Design review of a minibinder against ribosomal protein L38

The starting design was an 83-residue helical minibinder that rested its first and fourth helices against 60S ribosomal protein L38 from Pentapetalae.

Target sequence: MPKQIHEIKDFLLTARRKDARSVKIKRSKDAVKFKVRCSKYLYTLCVFDTEKADKLKQSLPPGLSVQDL

Starting design: DNAEANQYILHKFLALYEAISEGPERNRRKIMRIIRQILRRARRAGKRKAIEAARKVRRLVRERRYEEAKRALNEYINAFAFQ

This is the structural model for those sequences.
């Protein structure tokens, strides 16, 4: 079951977890969703600013598989 | 370059937040080391807001005001780093 994250800081901390395996980025007309897969849960952050979304993608921890859909 | 400095500094601020959350007293040496690393890189790169944030966190940690230090880190990471 997905869990919502509401702040960029919390998403980045979640993506830095040792059990974080991959990030999927889904772009839609109104928002960009970042989904980090951890052992138990999929965590989702919704970013409404394209410029912020691009900066967040560049700031993901190294070593994560990133799929920009 | 400037983008590499930004990424280094951001991840150090995140590591700083983690270290404080994990246990600020037992991690005191690690916390001070991370702050020095941030200040060295931010000064070299001219990142004024990062310098100000790191100095504020250092002061708050020295004063054992750990929740305020975490709040300052949260403000920097969410508002300034991703403006």
């Amino acid at each position: 079951m997905p869990k919502q994250i509401h702040e960029i800081k919390d998403f980045l901390l979640t993506a830095r977890r040792k059990d974080a395996r991959s990030v999927k980025i889904k772009r839609s007309k109104d928002a960009v969703k970042f989904k980090v897969r951890c052992s138990k849960y999929l965590y989702t952050l919704c970013v409404f600013d394209t410029e912020k979304a691009d900066k967040l993608k560049q700031s993901l921890p190294p070593g994560l598989s990133v799929q920009d859909l | 370059d400037n983008a590499e400095a930004n990424q280094y500094i951001l991840h150090k601020f995140l590591a700083l937040y983690e270290a404080i959350s994990e246990g600020p007293e037992r991690n005191r040496r690690k916390i001070m080391r991370i702050i020095r690393q941030i200040l060295r890189r931010a000064r070299r790169a001219g990142k004024r807001k990062a310098i100000e944030a790191a100095r504020k966190v250092r002061r708050l940690v020295r004063e054992r005001r750990y929740e305020e230090a975490k709040r300052a880190l949260n403000e920097y990471i969410n508002a300034f780093a991703f403006q």

Helix 1 of the binder ran from the target's S59 and P61 across a helical face formed by K9, L12, L13 and R16. Helix 4 met the target at I8 and K9, and the binder's tail lay against I8, L12, K55 and L56. All structures and mutation effects described here were computed, not measured. Each trial was compared with the baseline, the best design up to that point.

Trial 1 was L14R/N74H. Binder L14 had packed against target L12, L13 and R16, and binder N74 had hydrogen-bonded to target K9. The pair pushed predicted binding sharply downward, and no reliable pose emerged. Arginine was probably a poor match for a leucine patch beside another arginine, though the histidine may have contributed.

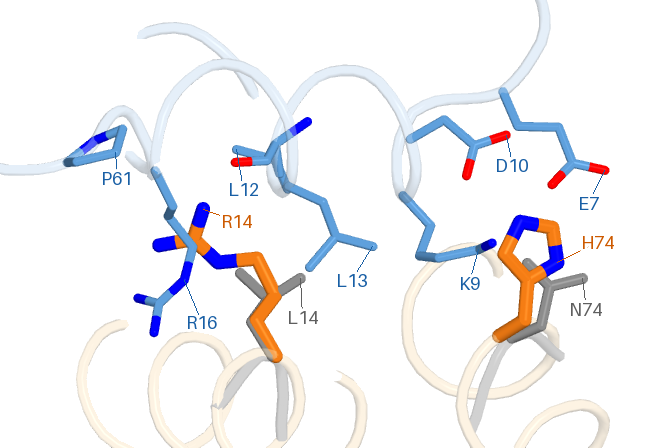
L14R/N74H is laid onto the earlier pose near target K9, L12, L13 and R16, with old side chains gray, new ones orange and target residues blue. Here and below, any dashes link polar atoms that lie close in one sampled model; some don't hold up in repeat predictions, and the text doesn't count them.

Trial 2 was H11R/F82E. Binder H11 had hydrogen-bonded to target R16 and the S59 backbone while touching P61, and binder F82 had covered target I8, L12, K55 and L56. Predicted affinity went down. The arginine only grazed the target, and the glutamate touched K52 alone. Lost hydrogen bonds and lost hydrophobic cover were both plausible causes.

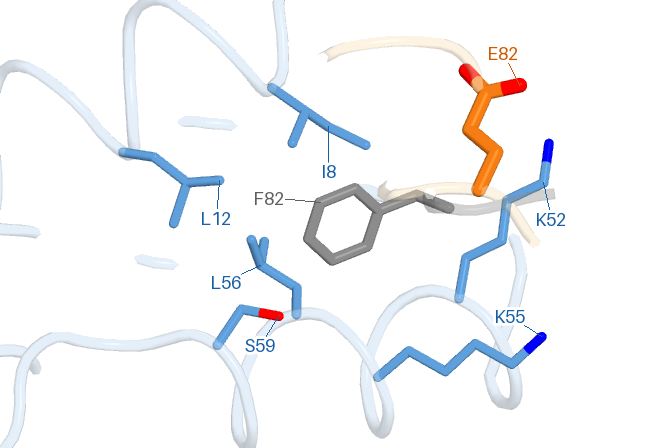
F82E is shown with target I8, L12, K52, K55 and L56.

Trial 3 was A15I/N78D. Binder A15 had only brushed target R16, whereas binder N78 had hydrogen-bonded to the backbone of target I8 and K9. Introducing the pair greatly lowered modelled binding and left the pose uncertain. Aspartate lacks asparagine's hydrogen-bond donor and would put a negative charge near target E7, which may explain the drop, though the bulkier isoleucine could not be excluded.

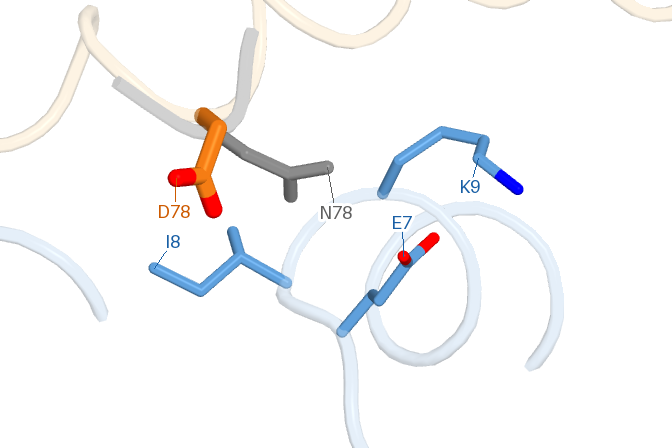
N78D is shown with target E7, I8 and K9.

Trial 4 was Q7L/A79N. Binder Q7 had hydrogen-bonded to target S59, and binder A79 had made no lasting contact. Here predicted binding got better, and both mutations entered the baseline. The leucine lay against S59 without the hydrogen bond, while the asparagine stayed off the target. Nonpolar packing may have suited this edge of the site, but the contacts did not settle which mutation helped.

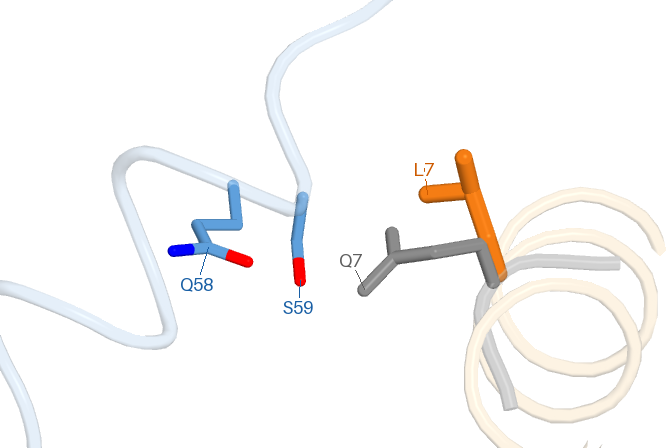
Q7L is shown beside target Q58 and S59.

Trial 5 was L10F/A15S. Binder L10 had leaned on target L12, and binder A15 had just reached target R16. Placed in the baseline, the pair shifted computed binding far in the unfavorable direction. The phenylalanine touched L12 and S59 and the serine hydrogen-bonded to R16, but binder H11 lost target P61, and binder F82 traded target L12 and S59 for K52. The larger ring may have wedged its neighbors out of position.

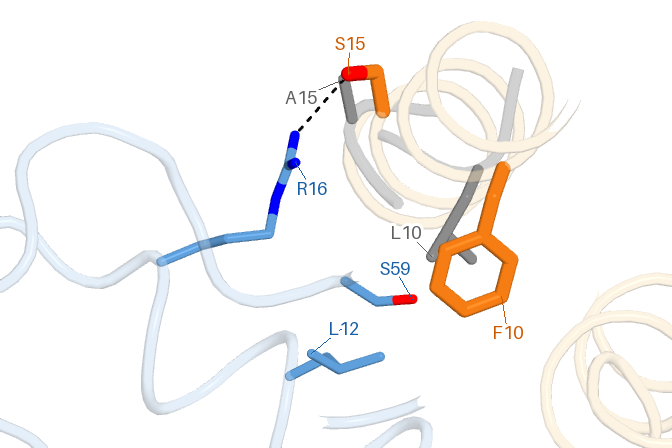
L10F/A15S is shown with target L12, R16 and S59.

Trial 6 was N74S/N78Q. Binder N74 had hydrogen-bonded to target K9, and binder N78 to target E7 and the I8 and K9 backbone. Predicted binding was improved, and both mutations were carried forward. The serine only packed against K9, while the glutamine kept the backbone bonds and rested on E7 and I8. In the binder's tail, F80 gained target S59 and A81 gained target K55, as F82 left I8 and L12. The benefit may have come from that rearrangement as much as from either new side chain.

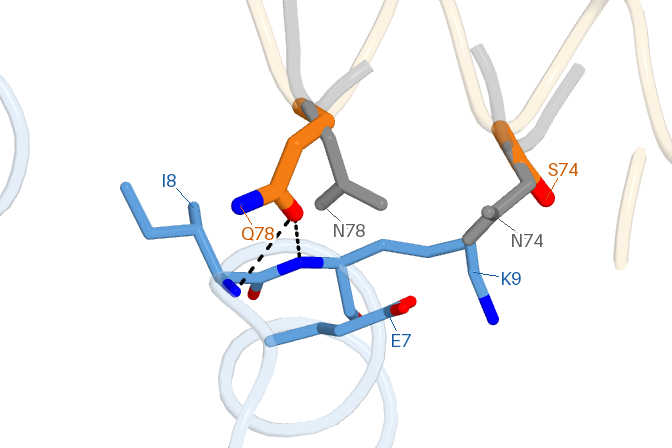
N74S/N78Q is shown with target E7, I8 and K9.

Trial 7 was Q78N/F80L. Binder Q78 had held the target backbone at I8 and K9, and binder F80 had touched target I8, L56 and S59. The pair moved predicted binding upward and joined the baseline. The restored asparagine kept the backbone bonds and regained its bond to E7, and the leucine settled among target I8, K52, K55 and L56. Binder Y17 also recovered a hydrogen bond to target K9. Better polar geometry, a closer hydrophobic fit or both could have been responsible.

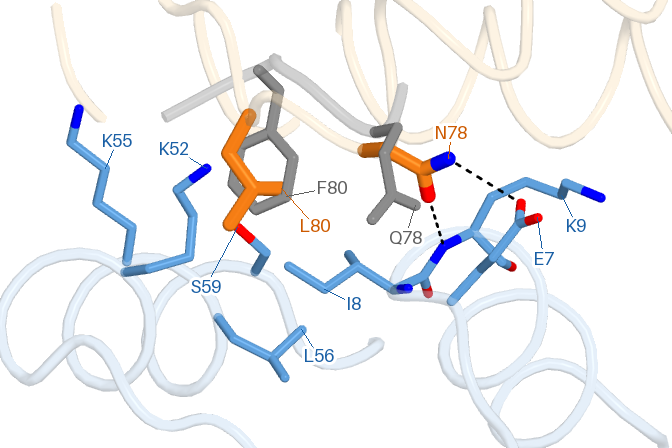
Q78N/F80L is shown with target E7, I8, K9, K52, K55 and L56.

Trial 8 was H11D/S21E. Binder H11 had linked target R16, S59 and P61, while binder S21 had no regular partner. Computed affinity went down. The aspartate formed a salt bridge with R16 but reached neither S59 nor P61, and binder E18 lost its own bridge to R16. The new glutamate stayed clear of the target. The variant seemed to have swapped one salt bridge for another while giving up the histidine's wider reach.

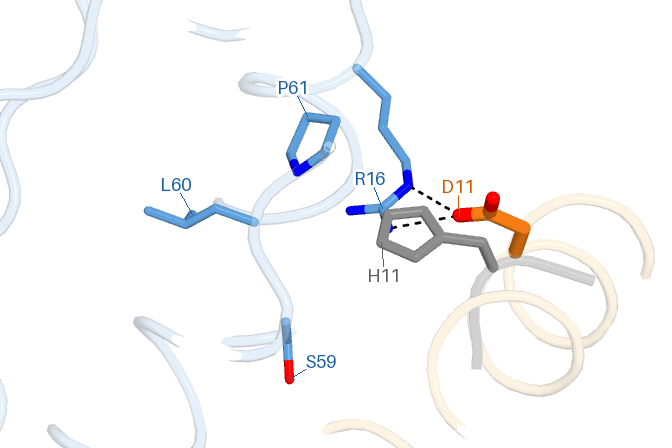
H11D is shown with target R16, S59, L60 and P61.

Trial 9 was Y17M/E18I. Both binder residues had packed against target L13, with Y17 also hydrogen-bonded to target K9 and E18 salt-bridged to target R16. Introducing these mutations lowered predicted binding substantially. The methionine touched only K9 and the isoleucine only L13, and binder H11 slipped from target S59 and P61. Nonpolar contact alone apparently could not replace polar partners for the two basic residues.

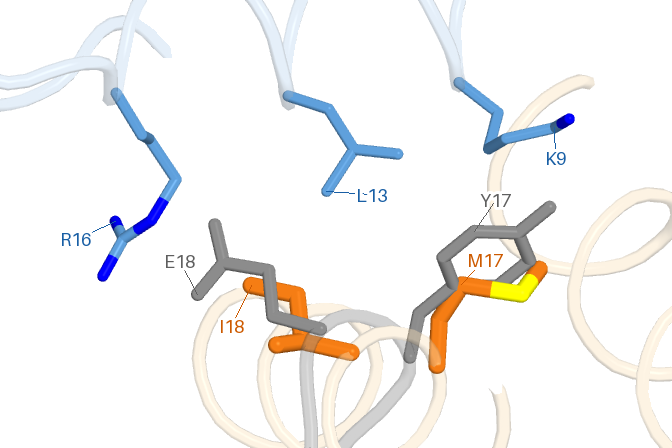
Y17M/E18I is shown with target K9, L13 and R16.

Trial 10 was A15R/I77F. Binder A15 had sat at the fringe of target R16, and binder I77 had rested on target K9. With this pair, modelled binding got much worse, and there was no dependable pose to inspect. Repulsion between the new arginine and R16, or crowding of K9 by the ring, were possible causes.

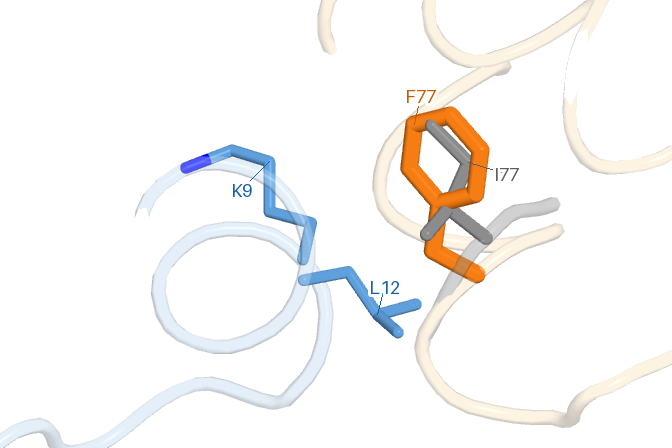
I77F is shown near target K9 and L12.

Trial 11 was H11D/N78Q. Binder H11 had spanned target R16, S59 and P61, and binder N78 had bonded to target E7, I8 and K9. In the baseline, these mutations caused a large unfavorable shift in predicted binding. The aspartate contacted only R16 and the glutamine only I8, while binder Y17 and E18 lost their polar links. Glutamine had been accommodated in trial 6, so its effect probably depended on the surrounding sequence.

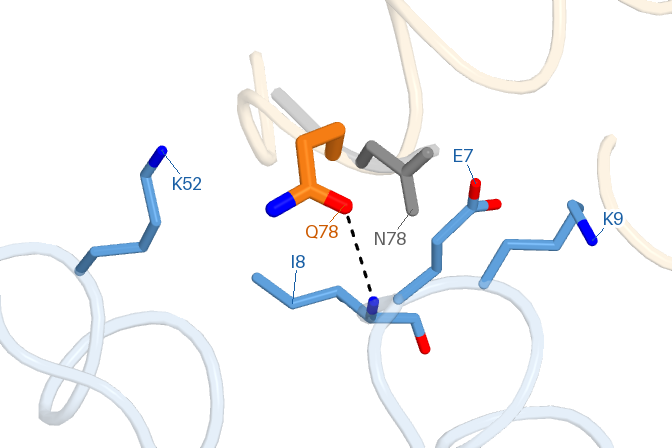
N78Q is shown with target E7, I8, K9 and K52.

Trial 12 was Y17I/I77D. Binder Y17 and I77 had both packed against target K9, with the tyrosine also hydrogen-bonding to it and touching target L13. Predicted binding was severely impaired, and the binder could not be placed with confidence. Although aspartate can pair with lysine, the result suggested that packing around the K9 side chain mattered more than an added opposite charge.

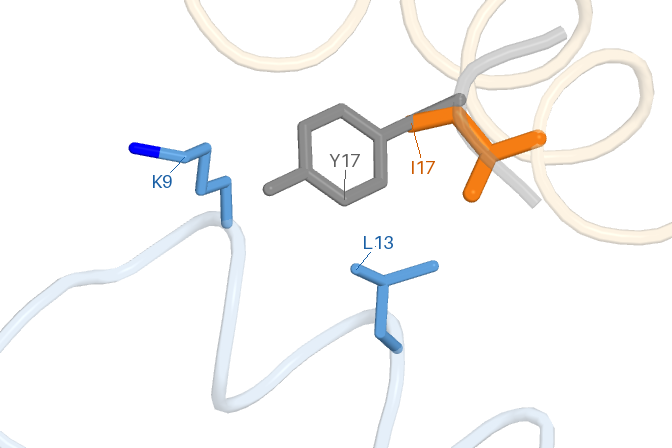
Y17I is shown near target K9 and L13.

Trial 13 was E18K/N79G. Binder E18 had touched target L13 and paired with R16, while binder N79 had skimmed target K52. The mutations pushed expected binding downward. The lysine found no stable partner, and the glycine remained marginal. Charge reversal beside R16 was the likelier cause, though glycine may also have loosened the end of helix 4.

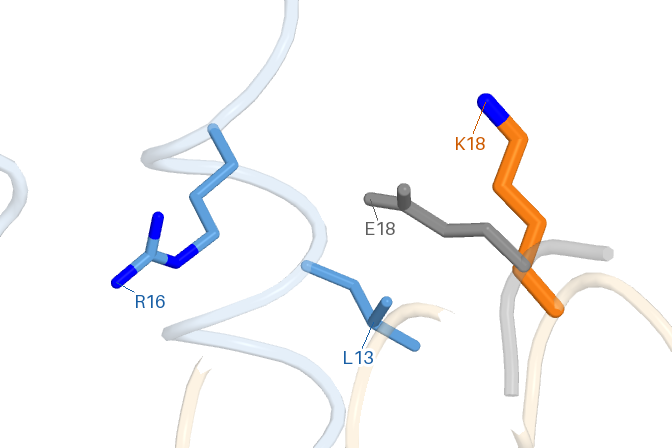
E18K is shown with target L13 and R16.

Trial 14 was L7F/L80V. Binder L7 had lain against target S59 and P62, and binder L80 against target I8, K52, K55 and L56. Predicted affinity stayed about the same, and the baseline was kept. The phenylalanine retained only S59, and the valine made no consistent contact. Gains elsewhere may have compensated, including binder L10 on target L12 and a hydrogen bond from binder S74 to target K9.

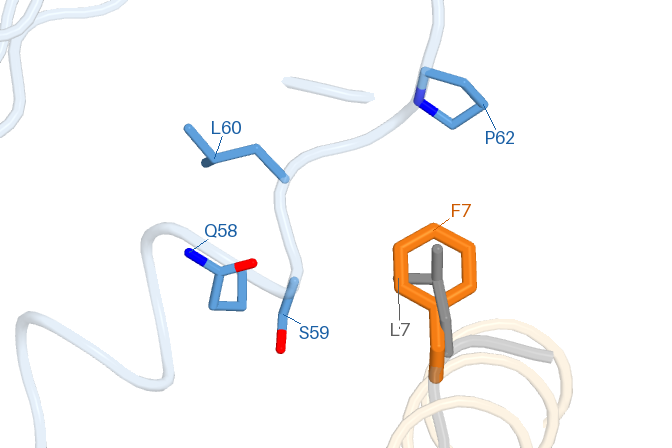
L7F is shown with target Q58, S59, L60 and P62.

Trial 15 was H11D/L80A. Binder H11 had engaged target R16, S59 and P61, and binder L80 had occupied the patch around target I8 and L56. Introducing the pair lowered computed binding. The aspartate again made only the R16 salt bridge, and the alanine fell short of the target. Binder F82 moved onto target I8 and L12, which may have cushioned the loss.

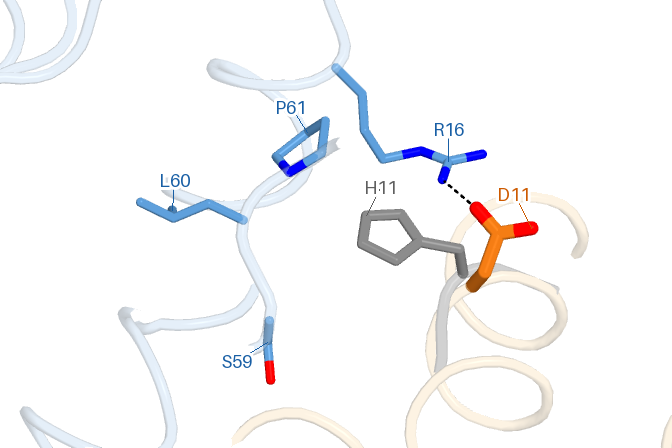
H11D is shown among target R16, S59, L60 and P61.

Trial 16 was E18K/L80A. Binder E18 had contacted target L13 and R16, and binder L80 had contacted target I8, K52, K55 and L56. This time predicted binding got far worse. Neither new side chain held a contact, and binder H11 lost target S59 and P61. The drop exceeded that of trial 13, perhaps because separate parts of the interface were weakened together.

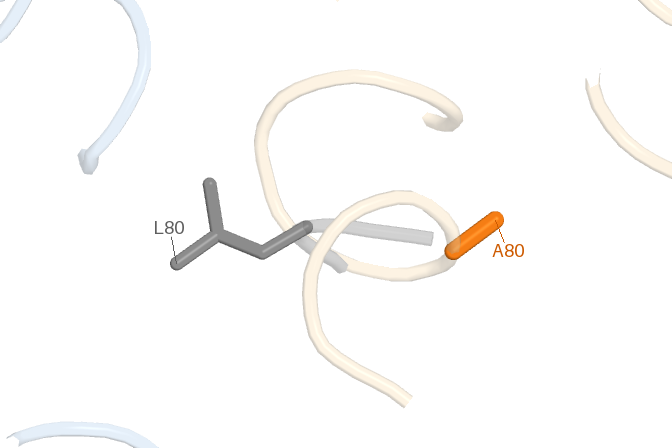
L80A is shown with the old binder laid onto the new pose and no target residue close enough to draw.

Trial 17 was L10H/S74A. Binder L10 had packed against target S59, and binder S74 had scarcely reached target K9. Added to the baseline, the pair shifted modelled binding steeply down. The histidine still touched S59 and the alanine rested on K9, but binder H11 lost its packing with target R16 and its bond to the S59 backbone. As in trial 5, a ring at position 10 may have disturbed H11, although these modest changes did not fully explain so large a drop.

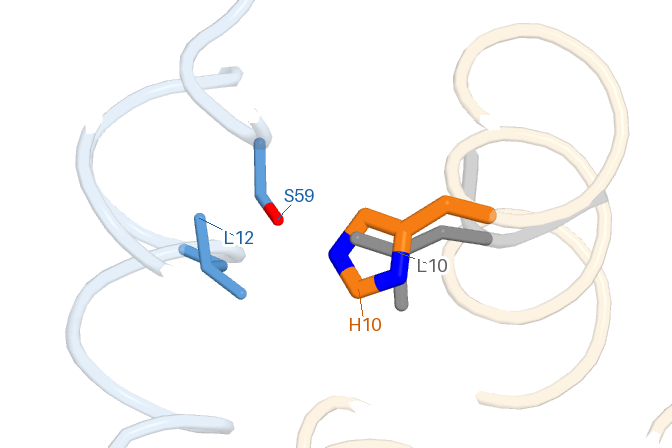
L10H is shown with target L12 and S59.

Trial 18 was S74A/N78F. Binder S74 had made only glancing contact with target K9, while binder N78 had hydrogen-bonded to target E7 and the I8 and K9 backbone. Predicted binding was heavily impaired. The alanine touched K9, but the phenylalanine had no lasting contact, and binder Y17 and L80 each lost part of their hold. A side chain unable to hydrogen-bond probably released this anchor, though S74A, shared with the previous trial, was never tested alone.

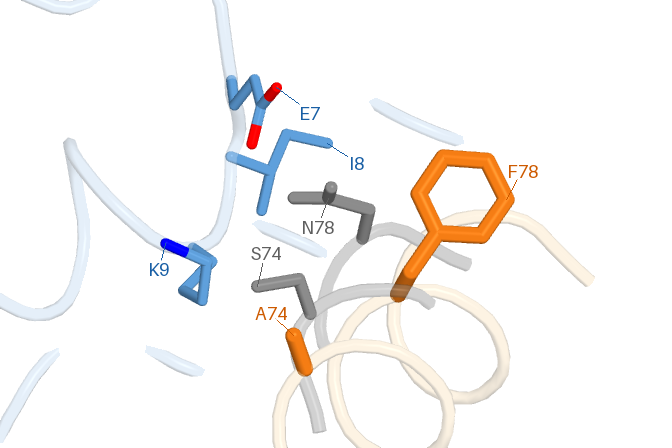
S74A/N78F is shown with target E7, I8 and K9.

Trial 19 was L7E/H11D. Binder L7 had covered target S59 and P62, next to the contacts of binder H11 with target R16, S59 and P61. The pair drove predicted binding far downward. The glutamate kept only P62, and the aspartate paired with R16 as binder E18 lost that bridge. The fall was larger than in trial 8, suggesting an extra cost when both positions let go of S59.

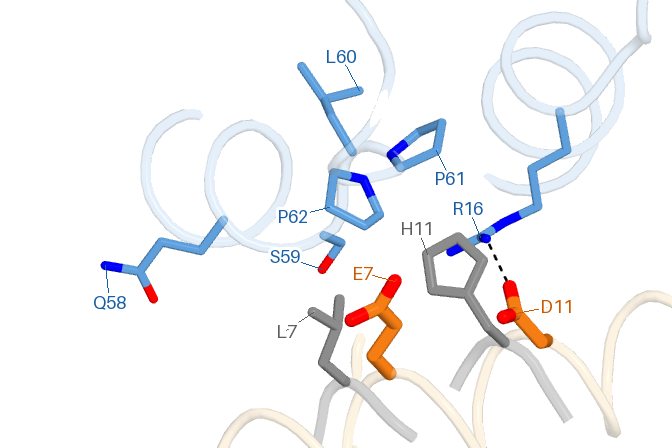
L7E/H11D is shown with target R16, S59, P61 and P62.

The best design overall was the baseline set in trial 7, which differed from the start by Q7L/N74S/A79N/F80L. Its predicted binding was far better than that of the starting design, and its interface was modelled with confidence.

Final design: DNAEANLYILHKFLALYEAISEGPERNRRKIMRIIRQILRRARRAGKRKAIEAARKVRRLVRERRYEEAKRALSEYINNLAFQ

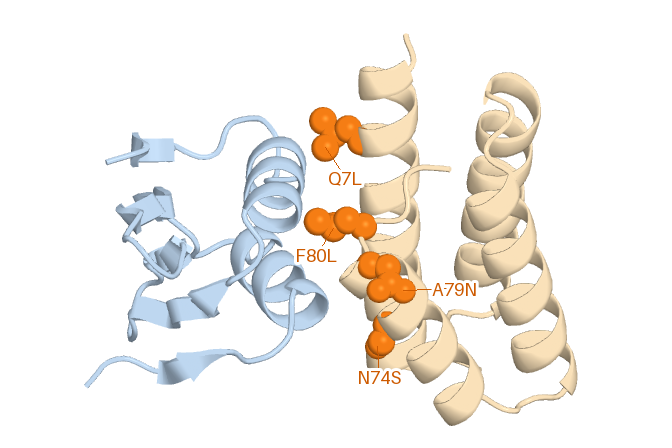
The final complex is shown with the target pale blue, the binder pale orange and the side chains that differ from the start as orange spheres.

Taken together, the predictions favored a hydrophobic center flanked by polar partners for target K9 and R16, although paired mutations make each assignment an inference. On binder helix 1, that meant leucine at 14 over target L12 and L13, leucines at 7 and 10 near target S59, and histidine at 11 joining target R16 to S59 and P61. Tyrosine at binder position 17 suited target K9, and glutamate at 18 suited target R16. On helix 4, the preferred residues were isoleucine at 77 against target K9 and a neutral amide at 78, asparagine in the best design, for the target backbone at I8 and K9. Leucine at binder position 80 fitted the patch around target I8 and L56, though valine was tolerated alongside L7F. Binder positions 74 and 79 ended with little direct contact.

The predictions disfavored variants with positive charge facing target R16, aspartate at binder positions 11, 77 or 78, rings at 10, 77 or 78, or nonpolar replacements for Y17 and E18. They also favored keeping the existing network around binder H11 and E18 over adding a new salt bridge or hydrogen bond to target R16 at its expense.